Binder design review for a HEPN domain-containing protein

The binder covers a largely helical surface of a HEPN domain-containing protein from the PVC group, where exposed hydrophobic side chains lie among acidic and basic ones. It is a 63-residue minibinder with two helices. All structures and binding effects described here are computed predictions, and none is an experimental measurement.

Target sequence: MASINHFKQNHPVHLARRDAYFEAAVHALRKGAHPSSTVLEEGCYTETLFLLRVARLHARFSVRSPDVSEADEQFAHFVDLLTGSVKAILSMLDLRKMILKEQSFSFLGSNQATIGLQAEEYQRRAVELVRALLSTLALAEDSFESLKQKNTSSLDEGGRERYSRAQAHVAELMKREQHRYAIAPSLGRIQLD

Starting binder sequence: MSKEEKLSKLFEKYDKWKKAYKALLEALKDIKENPDNSKYSKEDVEKKQEDVKKARLEFFKED

Computed backbone of the complex, before any changes:
Amino acid sequence: MASINHFKQNHPVHLARRDAYFEAAVHALRKGAHPSSTVLEEGCYTETLFLLRVARLHARFSVRSPDVSEADEQFAHFVDLLTGSVKAILSMLDLRKMILKEQSFSFLGSNQATIGLQAEEYQRRAVELVRALLSTLALAEDSFESLKQKNTSSLDEGGRERYSRAQAHVAELMKREQHRYAIAPSLGRIQLD
Amino acid sequence: MSKEEKLSKLFEKYDKWKKAYKALLEALKDIKENPDNSKYSKEDVEKKQEDVKKARLEFFKED
């Protein structure tokens, strides 16, 4: 009885946090994938992974039995798809950094063009992975919006009010976090080296 | 583990990564703005890059 009432009271809050953190993750992803960036924004991709994991935890908290919840399974699918893609992008950027770091140590002049081409190849692969992700993201966002509508349509008026307040609170937290930790990735003279 | 503990652990790992990343970006900024008189050597930057990578790997570890 107390467990059931506690769940009913907290369900809209966790659902709102699931949705708001997922939307924040997509925003961070699109910011990092901006076409005008000369250096793919590694910080935005790591922030994306963090926000996806926070959203995933709230998704589990928003249902009674996450192991058998269809809603949790559907949301986990969105998270797993994006997480895998973002990890692949970060791996390509790490490989590029290793090649450029090796260039700095192995400076003999004769290998500079070859090492430069290898670094460019890993950057190109990262861009291709980002393009592939972005080309399918609209469909993933549509599927998420459908899940969001399905899960919020069953809330009563008090539940919808709690959902809206929790959603607004996450938005304010993300605004303060972005201000506090938003450092322009284009500082990267060392990244270009 | 409780809901609060799971979230707290995740935020702690992310905060460690943020600290390392901010330190790296501040070093890169100082080098760019003060090329003749920077507080940071190339070796300092390389160590900070490694710290960021390590913190990110710790972040990816399961609870």

The first design applies R56Y/D63Q to the binder. R56, on helix 2, forms salt bridges with target E42 and D94, while D63, at the tail, has no lasting contact. Predicted affinity decreases sharply, and the binder cannot be placed reliably. Tyrosine cannot replace those charge pairs, a likely cause, although the two mutations are not separated.

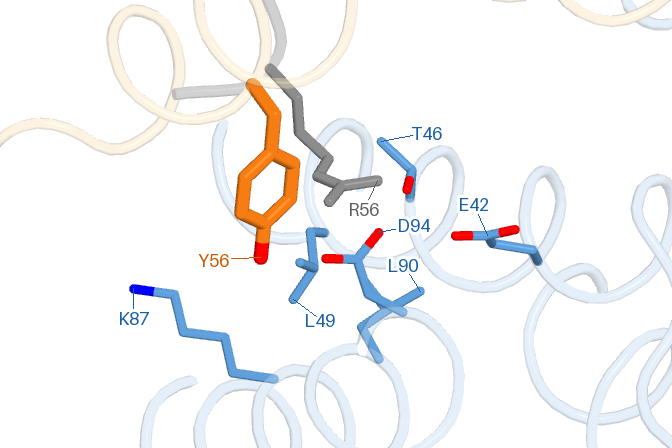
R56Y, with the old side chain gray, the new one orange, and target residues including E42, T46 and D94 blue. The close-ups each come from a single predicted structure, whose polar contacts are dashed; the text follows the consensus of the predictions, so the two can differ.

W17L/K18F changes neighbours on helix 1. W17 lies against target G43 and T46, and K18 pairs with target E177 and touches Y181. The design comes out far behind the start in the prediction. No dependable pose emerges, plausibly because a broad ring and a salt bridge disappear together.

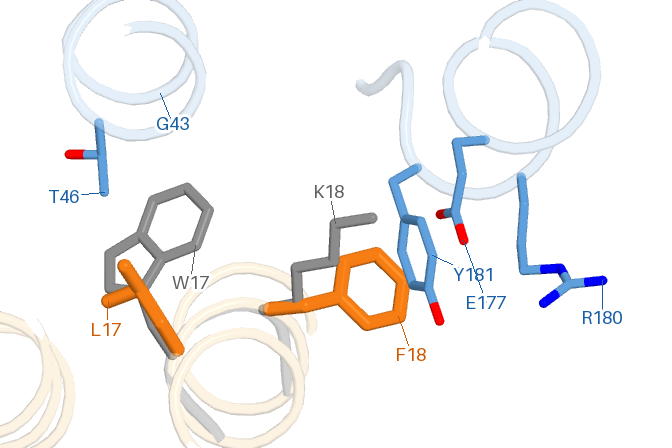
W17L/K18F overlaid on the earlier pose, near target G43, T46, E177 and Y181.

In K3D/Y14F, the original lysine rests on target F61 and the tyrosine on target E47 and F50. By the score, the result is far inferior to the start. D3 still meets F61, but the binder shifts, and F14 trades target E47 for Y181. The tyrosine hydroxyl may help position the ring beside the acid.

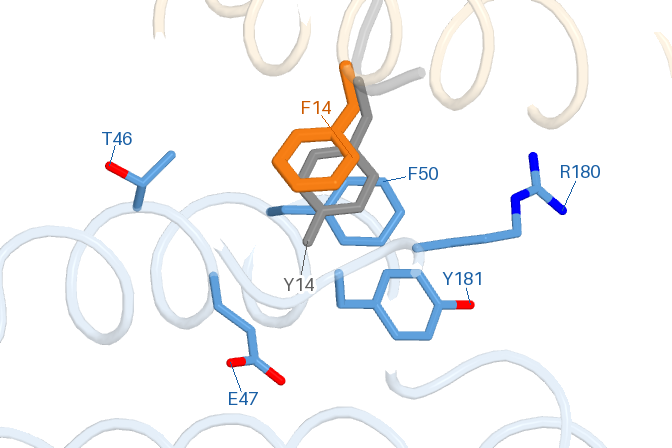
Y14F beside target E47, F50 and Y181.

K29F/K42T replaces a helix 1 lysine touching target L187 and a helix 2 lysine grazing target S104. The pair is predicted to be harmful. Neither new residue holds a contact, though binder E46 gains a salt bridge to target K101. The phenylalanine probably adds hydrophobic surface without finding a partner.

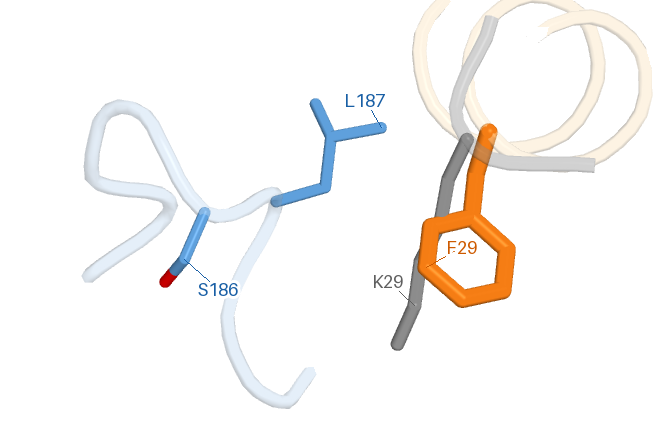
K29F near target S186 and L187.

Y14A/E46N removes the ring lying on target E47 and F50 and changes a helix 2 glutamate that touches target F105. Predicted affinity decreases greatly. In a shifted pose, A14 still reaches F50 and N46 hydrogen-bonds to target K101, but binder F11 leaves target V54. Alanine seems too small to keep helix 1 seated.

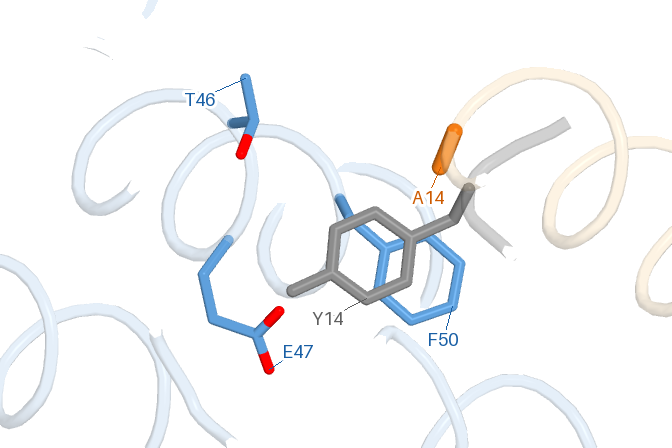
Y14A with target T46, E47 and F50.

Y14G/K18I alters the same tyrosine along with the lysine paired with target E177. This design falls far behind the start in the prediction, and its placement is uncertain. Lost ring packing, lost charge and glycine's tendency to loosen helices could all contribute.

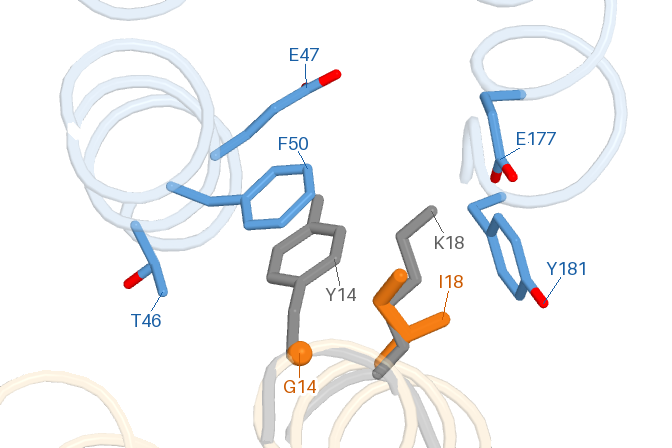
Y14G/K18I overlaid on the earlier pose, near target E47, F50 and E177.

K3D/K18R reverses the charge beside target F61 and exchanges the lysine at target E177 and Y181 for another base. Predicted affinity increases, making this the best design so far, and both mutations carry forward. D3 stays on F61, while R18 keeps the E177 salt bridge and lies against target R180 despite their like charges. Arginine's reach may help, as may an acid near the start of a helix, but neither is tested alone.

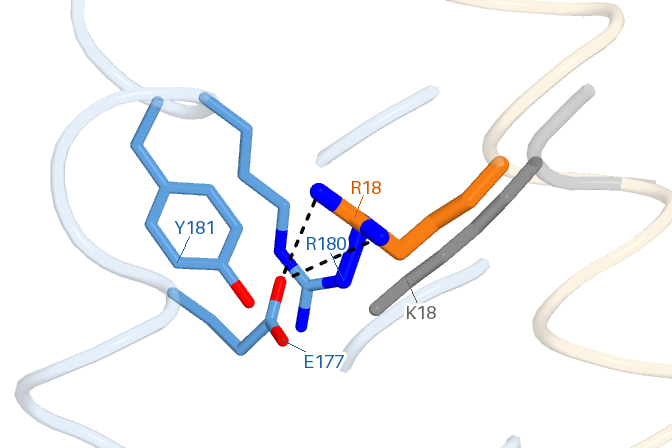
K18R among target E177, R180 and Y181.

On this new background, L10W/R56Y enlarges a leucine nestled among target F50, R53 and V54 and replaces the arginine bridging target E42 and D94. It is far inferior by the score and yields no trustworthy pose. Tryptophan may crowd its site, and both designs containing R56Y now point to a need for the salt bridges.

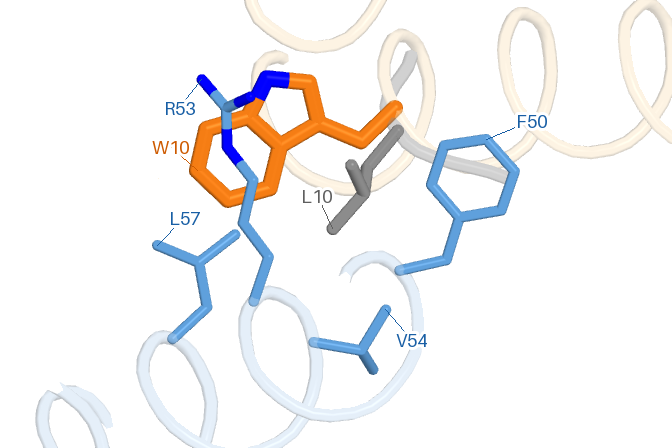
L10W with target F50, R53, V54 and L57.

R18W/E62W replaces the binder's partner for target E177 and a tail residue whose backbone hydrogen-bonds to target R53. The combination is predicted to be very harmful. W18 touches target R180 but offers E177 no charge, and W62 finds no stable contact. Added bulk apparently cannot make up for the lost polar interactions.

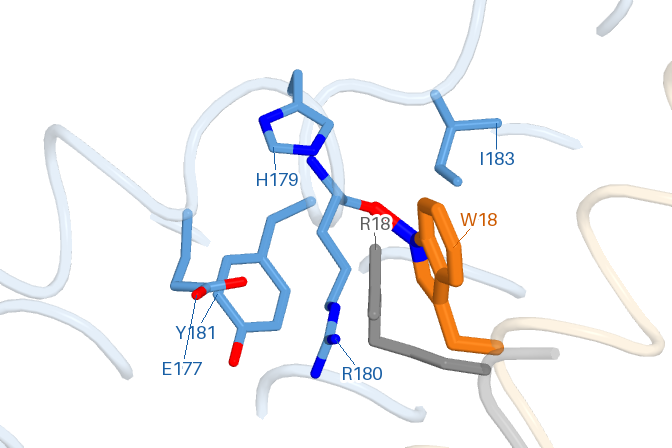
R18W near target E177, R180 and Y181.

L10Y/Y14V changes two helix 1 residues that share target F50, with L10 also touching target R53 and V54. The prediction puts it far behind the best design so far. With no reliable pose, one can only infer that tyrosine is too bulky at position 10, valine too short at 14, or both.

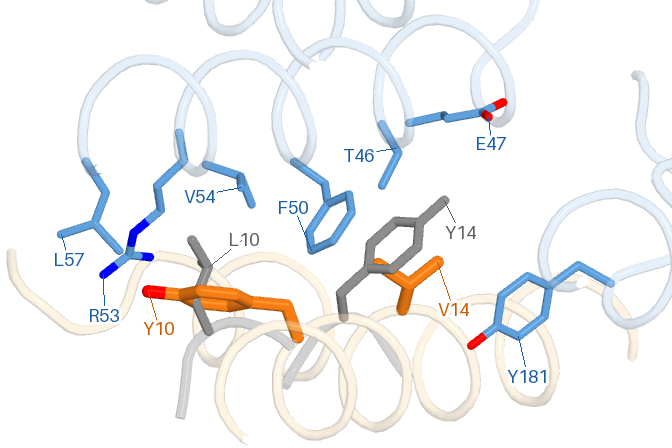
L10Y/Y14V with target E47, F50, R53 and V54.

L28K/F60N makes two hydrophobic residues polar. L28 touches target I190, and F60 lies among target T46, L49, K87 and L90. The change is predicted to be harmless, but brings no gain and is not kept. K28 has no steady partner and N60 only brushes the target, suggesting that neither original side chain is essential.

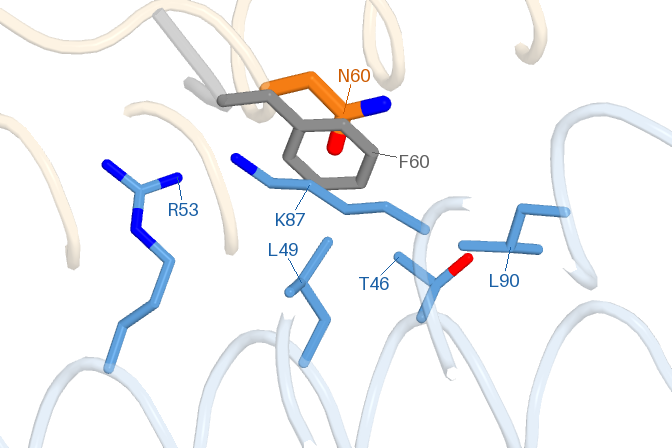
F60N near target L49, R53, K87 and L90.

In Y21Q/Q49Y, binder Y21 starts against target G43, and Q49 at the fringe of target L192. Predicted affinity is about unchanged, so the best design so far stands. The pose shifts, with Q21 hydrogen-bonding to target E42 and T46 and Y49 resting on target K97. These contacts may simply offset those lost, including that of binder W17 with G43.

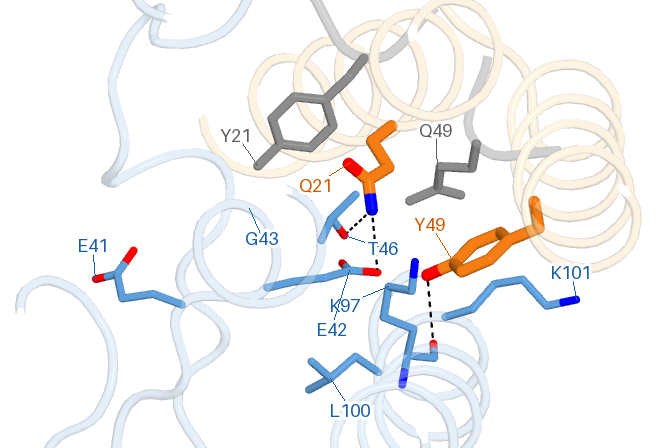
Y21Q/Q49Y with target E42, G43, T46 and K97.

E46D/E62W shortens the glutamate on target F105 and replaces the tail residue bonded to target R53. The design is inferior by the score. D46 forms a salt bridge with target K101, and W62 lies on target R53 and L57 without the backbone hydrogen bond. Both designs containing E62W lose that bond and an acid near R53, which may explain part of the cost.

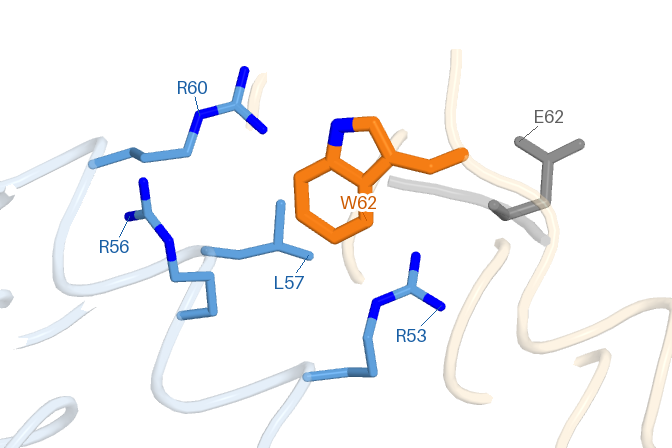
E62W near target R53, L57 and R60, with the old binder overlaid on the new pose.

K6L/F11V changes a lysine with no stable contact and a phenylalanine set against target Y21, F50 and V54. Predicted affinity decreases. The binder shifts, L6 skims target L57 and R60, and V11 touches target F50, I183 and I190. Valine probably covers the patch around V54 less well than a ring, and it is also less suited to a helix.

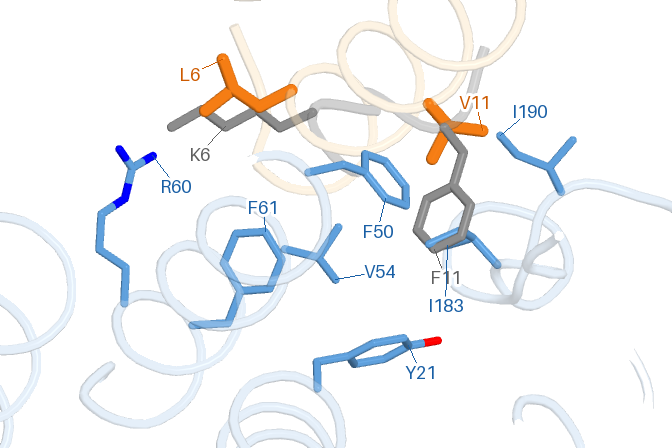
K6L/F11V with target Y21, F50, V54, R60 and I183.

F59L/F60E replaces both rings at the end of helix 2. F59 contacts target L49 and F50, and F60 sits among target T46, L49, K87 and L90. The design comes out far ahead in the prediction and becomes the best design so far. L59 retains F50 and a backbone hydrogen bond to target R53, while E60 keeps L49 and K87 and adds a backbone hydrogen bond to the latter. Binder Y14 and K61 gain hydrogen bonds to target E47 and R53, respectively. Smaller side chains and an acid may settle better on this basic patch, though the credit cannot be divided.

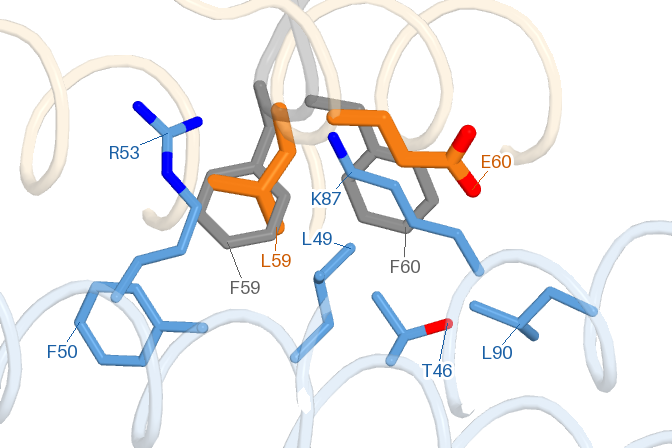
F59L/F60E with target L49, F50, R53 and K87.

With that pair retained, W17H/L24F changes the tryptophan over target G43 and T46 and the leucine on target V39. It is far inferior by the score. H17 hydrogen-bonds to target E42 and T46, and F24 meets target K97, but the binder shifts and loses the links from its D3 to target R60 and its Y14 to target E47. The new contacts seem to come at the expense of the overall fit of helix 1.

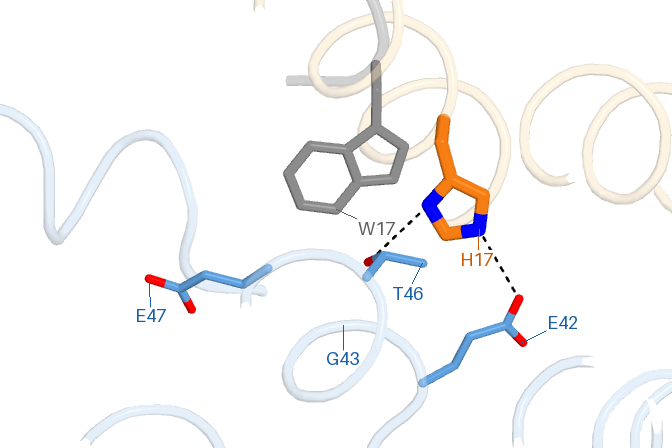
W17H beside target E42, G43, T46 and E47.

The best design overall is K3D/K18R/F59L/F60E, which is far superior to the start by the score and has a confidently predicted interface.

Final binder sequence: MSDEEKLSKLFEKYDKWRKAYKALLEALKDIKENPDNSKYSKEDVEKKQEDVKKARLELEKED

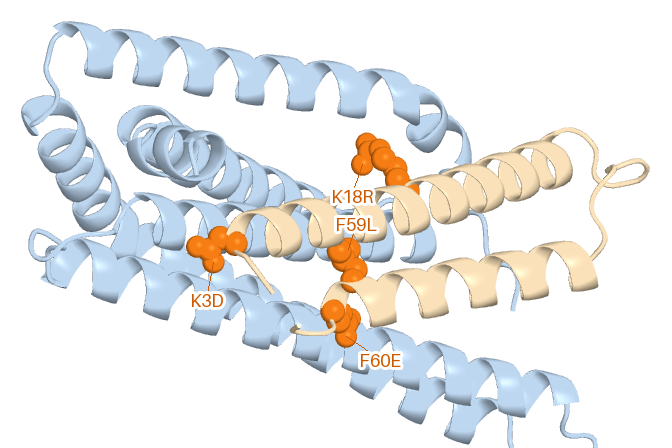
The final complex, with the target pale blue, the binder pale orange and the K3D/K18R/F59L/F60E side chains as orange spheres.

The predictions favor a hydrophobic face on helix 1, with L10 and F11 covering target F50 and V54, a tyrosine at 14 spanning target F50 and E47, and a broad ring at 17 over target G43 and T46. Around it they favor complementary charges: binder R18 with target E47 and E177, binder R56 with target E42 and D94, binder D3 with target R60, and binder E62 with target R53 and K87. At binder positions 59 and 60, leucine and glutamate together are preferred to two phenylalanines, while positions 21, 28 and 49 appear more tolerant.

Because every design changes two residues, preferences at single positions remain inferences. With that caution, the predictions argue against shrinking the binder's aromatics at 11, 14 and 17, removing the hydroxyl at 14, or placing bulky rings at 10, 18, 56 and 62.